# Editing a helical minibinder against a Methylocystaceae lytic transglycosylase domain protein

A phenylalanine, set in a helix crowded with arginines, was the only aromatic residue at the site. It belonged to the target, a lytic transglycosylase domain-containing protein from Methylocystaceae. All structures and effects described here came from computation, not experiment.

Target sequence: MKVEHRSRKIASIRRFERQRVASIRKLASRSRPVSLQRDIEIPMPKTDVAAAPAGSIQAMVTAEARRAGVSPALAHAVVKVESRYQPNATGRGGYVGLMQLSYRTAQGMGFKGSRQALYQPSNNLTYGMRYLAQAVRLAGGSTCGAVSKYQGGHGVRGVTRAGAVYCAKVRRYMAEGIPSSGKVASN

Starting minibinder, 93 residues in three helices: MSEKEKEEAALKELESIIRSLEAALKVAEKELEKYEKKAKEGINPEDNKEIAKAARNFIEAAKEAIKKIKEHNDVKFAMDLIDAFEEFFELLG

Predicted structure:
């Protein structure tokens, strides 16, 4: 590790300990019982589904998640992390589309079309949701375990460091809710 | 959906968030062990001791936070703690 990089890391770690850890301790001392019925808005997949326009990418994500047995809230969070709902997204290493699926992974899930056809939302979501559903099943209901397997392959055990960061983003997006507006998906 | 069905769904989502926090905590504990080992082996020992100290203090605070989140169904605090784990792991990354 280069000396300059390590020095910035240590400075950031000291700041985190001084500021963030102290903040967490303060919040713990102030935490109070809340009524889930009255005081809590938790992301609810059903409400966000009903708000999305028919034919939109958001509506497609919800529909394909339900078909695959994946929580729509989780599915939407993964799509937002992976592509920000952009069906033409292309990632480093040949990952494509809404769920940043590799061609090899799609073929493993049963996809038989061309690499270019994998950009189409219907194809990407169908095979991407199959892959995510299998990761969820293999993780035994752990959201962080599931996204670790989604990111690093189904053979990944437990929660990796990269998977924990991904999981934190996924959890934040799940809490913020599913965007109500979106572009009409083309087929 | 009845008010009871809404409450049950909200509790289920909170429990899922808590499971994610507990998984992140386990990863943080493994990171602490890694930095403690490096420091004991003399690999950048002052730097790795500082990282280990910060990690230990964060882990202790996070354990207490998770306890309060569970006891109080404190969803807002749960989301704040998720952000803290994200920041912590990015700093180590």

That phenylalanine, the target's Phe16, met the binder's Phe58, Glu87, Phe88 and Leu91. Binder helices 2 and 3 ran along its helix, while helices 1 and 3 covered a second target helix bearing Arg161, Arg171 and Arg172. Each step edited the current lead, initially the starting design, and edits were carried forward only if they improved on it.

## Step 1: K53N/N57D

Following K53N/N57D, the complex showed essentially unchanged predicted binding. On binder helix 2, Asn53 gave up the lysine's salt bridge to the target's Glu17. Asp57 traded a hydrogen bond to Glu17 for a close approach of like charges, but bridged to the target's Arg25. Gains and losses may have cancelled.

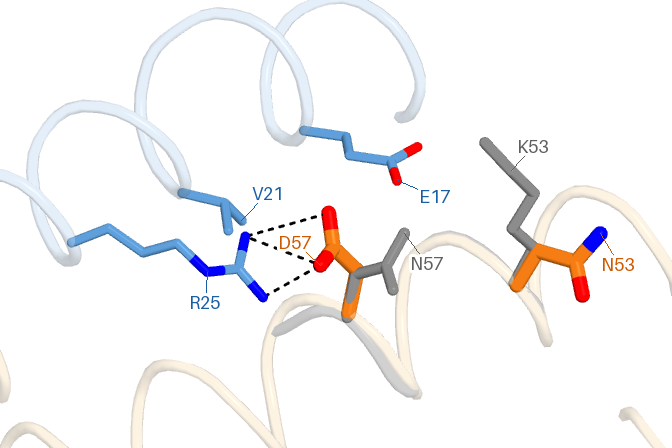
K53N/N57D near the target's Glu17, Val21 and Arg25, with the old binder laid onto the new pose, old side chains gray, new ones orange and target residues blue. Dashes in these pictures mark polar contacts in a single prediction; the text goes by what most predictions agree on, which may be fewer bonds.

## Step 2: A10L

A quick pass on A10L suggested no change in modelled binding. Ala10 on binder helix 1 had only grazed the target's loop residue Ile42, and the longer leucine rested against it. Elsewhere the binder's Ser20 lost its hydrogen bond to the target's Arg171, possibly offsetting the new contact.

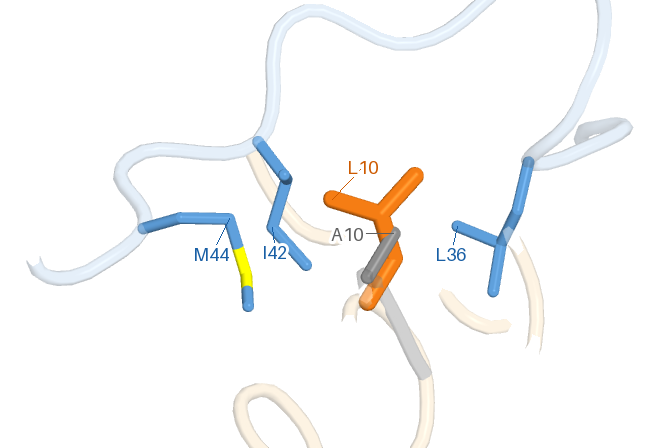
A10L beside the target's Leu36, Ile42 and Met44.

## Step 3: L14I

Set against the current lead, L14I was predicted to match it. Leu14 on binder helix 1 had skimmed the target's Leu36 and Ile42, and isoleucine skimmed Ile40 instead. Neither isomer engaged this loop firmly, which probably left little to gain or lose.

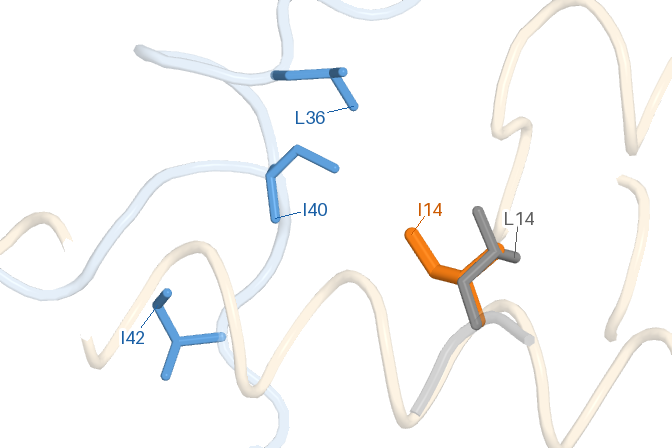
L14I near the target's Leu36, Ile40 and Ile42.

## Step 4: F58M

After F58M, computed binding stayed about the same. Methionine on binder helix 2 lay against the target's Phe16, Val21 and Ile24, just as the ring had. This hydrophobic patch apparently accepted a flexible nonpolar chain as readily as an aromatic one.

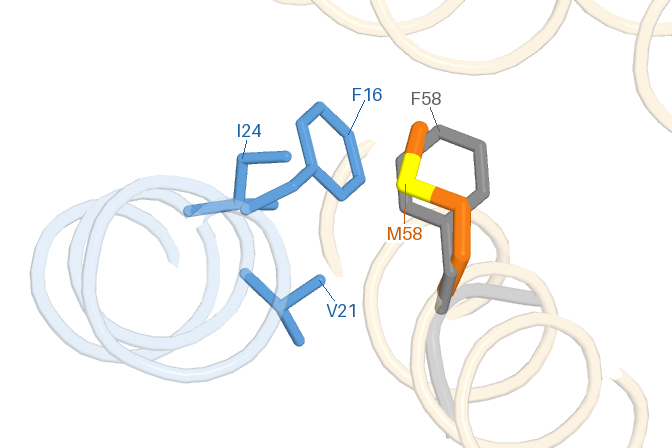
F58M with the target's Phe16, Val21 and Ile24.

## Step 5: H72N

On a quick pass, H72N seemed binding-neutral in the model. At the end of binder helix 2, asparagine reproduced the histidine's hydrogen bonds to the target's Ser31 and its contact with Arg32 and Pro33. The backbone hydrogen bond to the target's Val34 also survived, so the smaller polar residue seemed to do the same job.

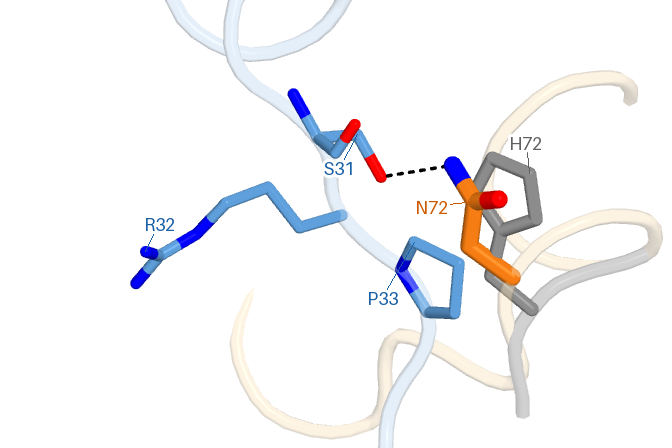
H72N beside the target's Ser31, Arg32 and Pro33.

## Step 6: S20D/K68A

The substitution set S20D/K68A was predicted to outperform the current lead. Ser20 on binder helix 1 had hydrogen-bonded to the target's Arg171; aspartate made this a salt bridge and also settled against the target's Cys144. On helix 2, trimming Lys68 to alanine loosened contact with the target's Ala28. Elsewhere the binder's Asp80 gained a salt bridge to the target's Arg20.

Pairing a carboxylate with the arginine was a plausible source of the gain, although neither edit was tested alone. Both were carried forward.

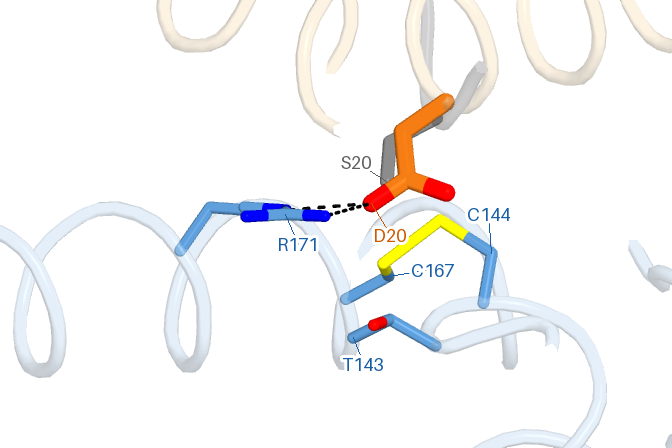
S20D among the target's Thr143, Cys144, Cys167 and Arg171.

## Step 7: I17E/E87Y

Following I17E/E87Y, the complex showed severely impaired predicted binding. Ile17 on binder helix 1 had lain against the target's Pro43 and Arg171, whereas glutamate touched only the arginine and formed no salt bridge. On helix 3, Tyr87 kept the glutamate's contact with the target's Phe16 but lost its bridge to Arg20, as did the binder's Asp80.

An unpaired charge in a nonpolar position could have been costly, as could a bulky ring replacing an acid beside Arg20. The two effects could not be separated.

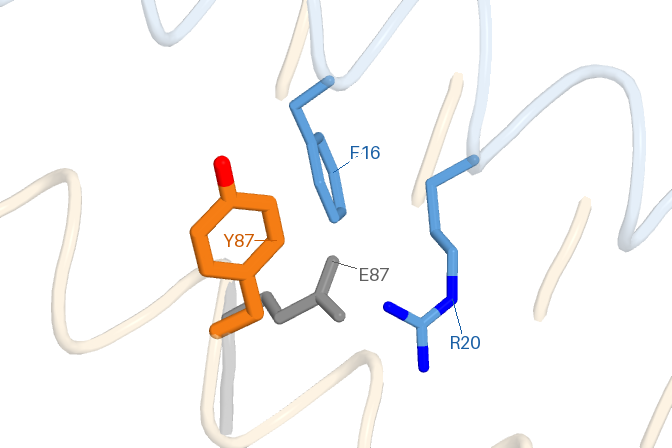
E87Y beside the target's Phe16 and Arg20.

## Step 8: E7I/F58L

A quick look at E7I/F58L found predicted binding about level. Position 7 on binder helix 1 stayed at the fringe of the target loop around Leu36. Leu58 held the target's Phe16 and Val21 but no longer reached Ile24. As with methionine, a sizeable nonpolar side chain seemed sufficient there.

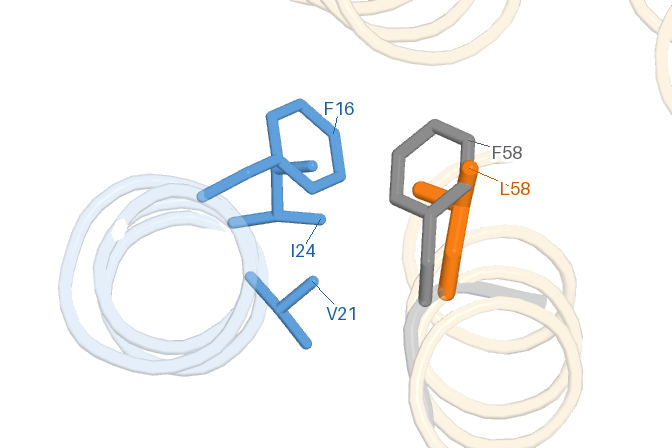
F58L with the target's Phe16, Val21 and Ile24.

## Step 9: E7D/E13Q

Against the current lead, E7D/E13Q was computed to underperform. On binder helix 1, Asp7 gained a salt bridge to the target's Arg38. Glu13 had bridged to the target's Arg171 and leaned on Ile42 and Met44, and neutral glutamine kept none of these contacts. Losing that charge pair was the likelier cause, though the paired edit left this unproven.

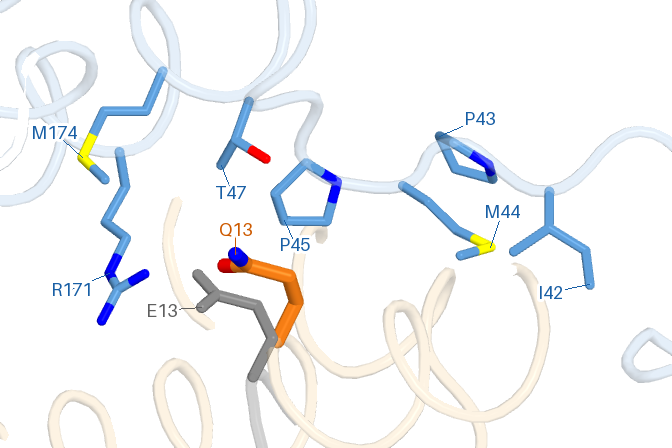
E13Q near the target's Ile42, Met44, Pro45 and Arg171.

## Step 10: L91F/L92A

With L91F/L92A, the complex showed weaker modelled binding. At the end of binder helix 3, Phe91 covered the same target residues as leucine: Ser12, Ile13 and Phe16. Ala92 lost the backbone hydrogen bond that Leu92 had made to the target's Lys9. Changing both side-chain sizes may have shifted the helix tip, but neither edit could be singled out.

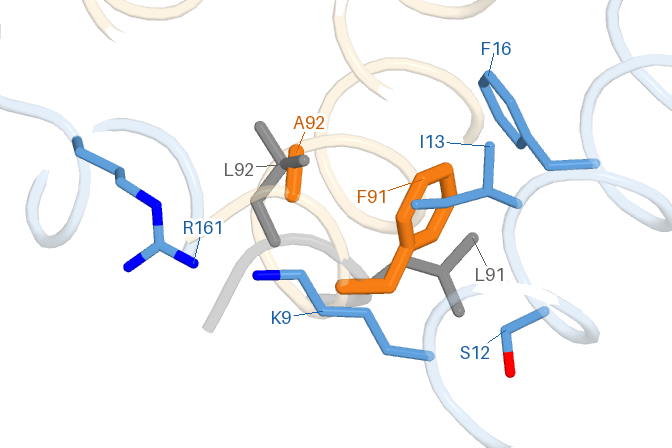
L91F/L92A near the target's Lys9, Ser12, Ile13, Phe16 and Arg161.

## Step 11: V75M

A quick pass on V75M showed little effect on computed binding. Val75, at the start of binder helix 3, had touched the target's Ile42 and Pro43, and methionine retained only Pro43. This target loop seemed tolerant of a change in side-chain shape.

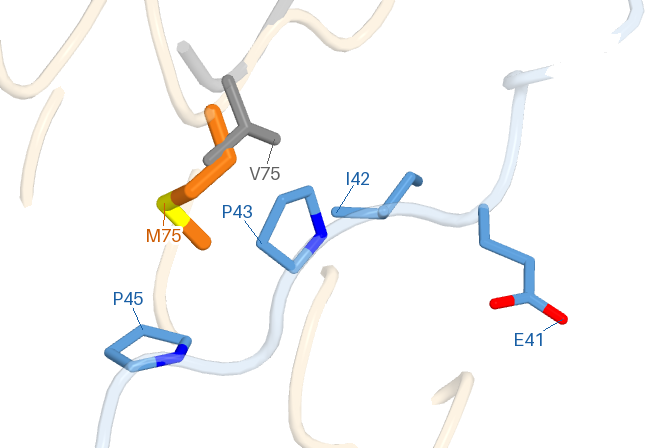
V75M beside the target's Glu41, Ile42, Pro43 and Pro45.

## Step 12: F89D

The substitution F89D was predicted to fall behind the current lead. Phe89 on binder helix 3 had spread across the target's Arg161, Ala164 and Val165. Aspartate reached only Val165 and made no salt bridge with the arginine. Despite the nearby positive charge, this patch appeared to prefer broad nonpolar cover.

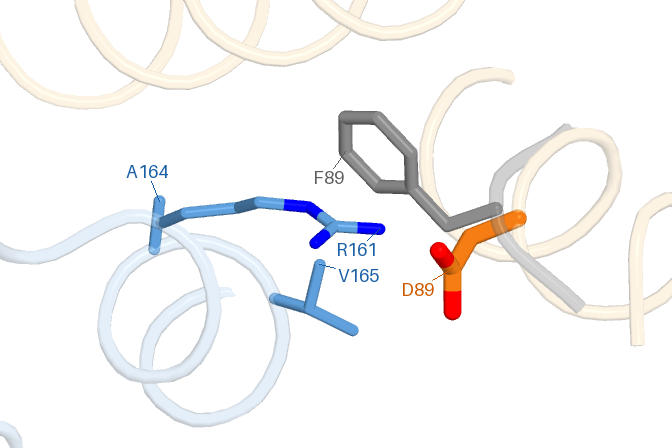
F89D with the target's Arg161, Ala164 and Val165.

## Step 13: A23M

Following A23M, predicted binding was impaired. Alanine and methionine on binder helix 1 both rested on the target's Val159, and nothing changed elsewhere. The contacts did not explain the decline.

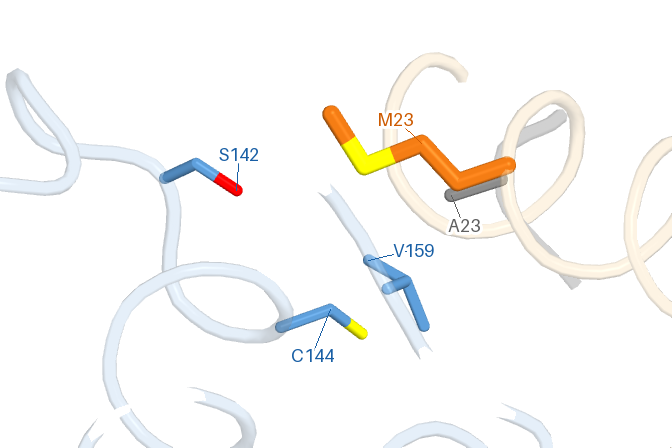
A23M near the target's Ser142, Cys144 and Val159.

## Step 14: A54L/D80K

At first pass, A54L/D80K seemed neutral for modelled binding. Leu54 on binder helix 2 added the target's Ile13 and Arg14 to the alanine's contact with Glu17, while the binder's Lys53 lost its bridge to that glutamate. On helix 3, reversing the charge at position 80 removed the salt bridge and backbone hydrogen bond to the target's Arg20. Either the changes balanced or neither mattered much.

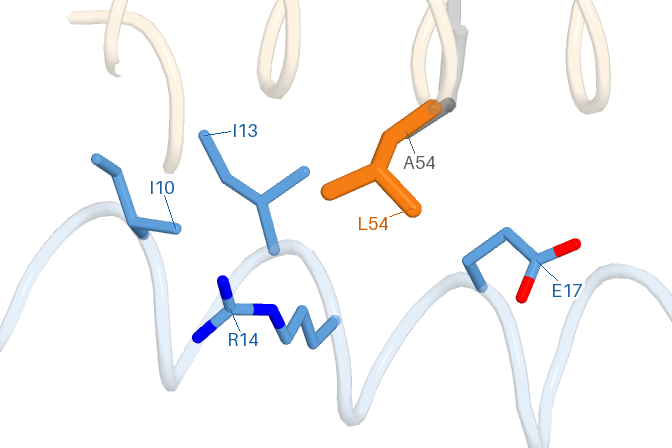
A54L among the target's Ile10, Ile13, Arg14 and Glu17.

## Step 15: A24M

Compared with the current lead, A24M was predicted to come out ahead. Ala24 on binder helix 1 had made no consistent contact with the target. Methionine reached the target's Cys167 and Ala168, and the binder's Asp20 also came against Cys167. The long nonpolar chain probably filled empty space over these small residues, outweighing hydrogen bonds lost elsewhere, including those to the target's Ser31 and Val34. The edit joined S20D/K68A in the current lead.

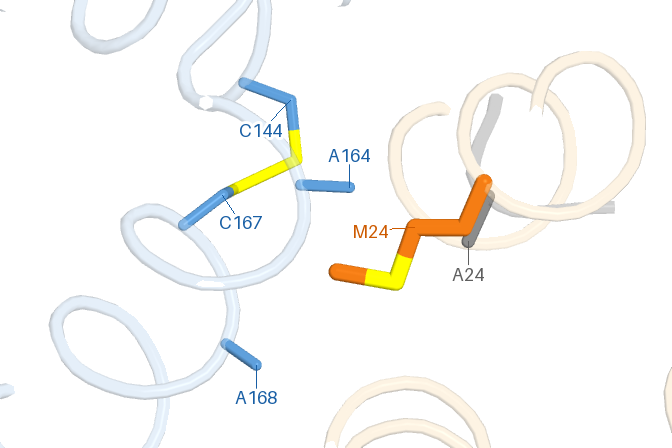
A24M with the target's Cys144, Ala164, Cys167 and Ala168.

## Step 16: A9I/K53N

After A9I/K53N, the complex showed much the same computed binding. Ile9 on binder helix 1 reached the target's Met44, where alanine had had no steady partner. Asn53 again gave up the salt bridge to the target's Glu17, suggesting, as in step 1, that this pair was dispensable or easily compensated.

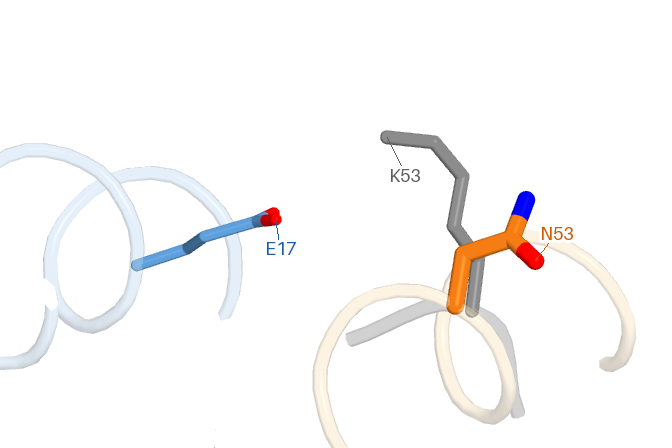
K53N beside the target's Glu17.

## Step 17: A54L/E87D

A quick pass on A54L/E87D left expected binding about where it was. The binder's Leu54 again spanned the target's Ile13, Arg14 and Glu17. The shorter Asp87 stayed against the target's Phe16 but lost the bridge to Arg20. Unless Leu54 compensated, losing that bridge alone was unlikely to explain the large drop in step 7.

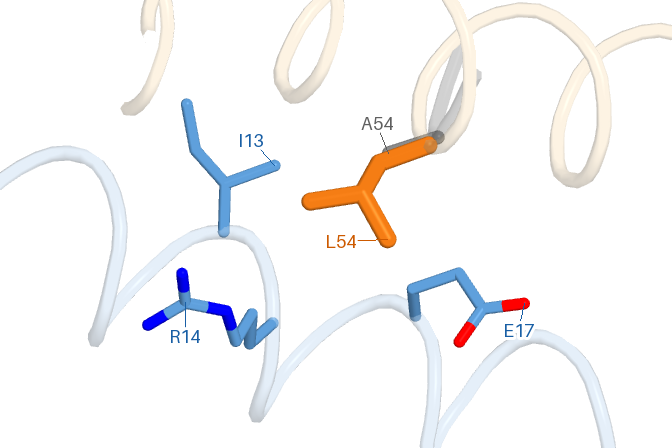
A54L with the target's Ile13, Arg14 and Glu17.

## The resulting design

The best design carried S20D/A24M/K68A. It was predicted to bind far better than the start, and its interface was modelled with confidence.

Final sequence: MSEKEKEEAALKELESIIRDLEAMLKVAEKELEKYEKKAKEGINPEDNKEIAKAARNFIEAAKEAIKAIKEHNDVKFAMDLIDAFEEFFELLG

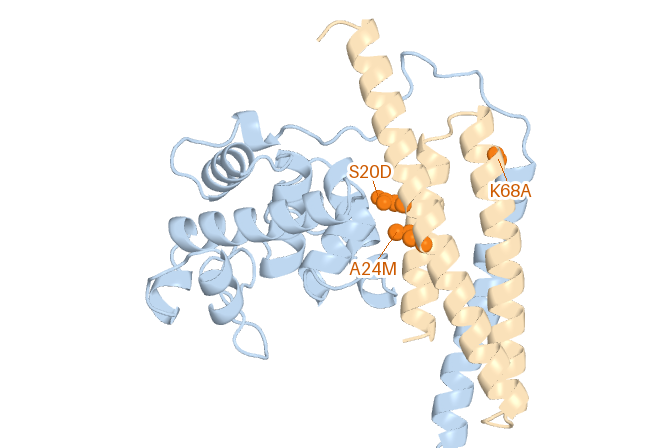
The whole final complex, with the target pale blue, the binder pale orange and the side chains of S20D/A24M/K68A as orange spheres.

## What the target wanted from a binder

The predictions favored acids around the target's Arg171, supplied by the binder's Glu13 and Asp20, with nonpolar Ile17 between them, although all three were judged from paired edits. Single edits supported large nonpolar side chains along the same target helix: Met24 over Cys167 and Ala168, and Phe89 over Arg161, Ala164 and Val165.

Around the target's Phe16, the models accepted phenylalanine, methionine or leucine at binder position 58 and favored keeping Leu91 and Leu92 together. Either acid served at position 87, and histidine or asparagine at position 72. Extra nonpolar contact from positions 9, 10 and 54 brought no evident gain.

The changes to avoid, by these predictions, were methionine in place of the small Ala23, aspartate in place of Phe89, and the pairs E7D/E13Q, L91F/L92A and, above all, I17E/E87Y.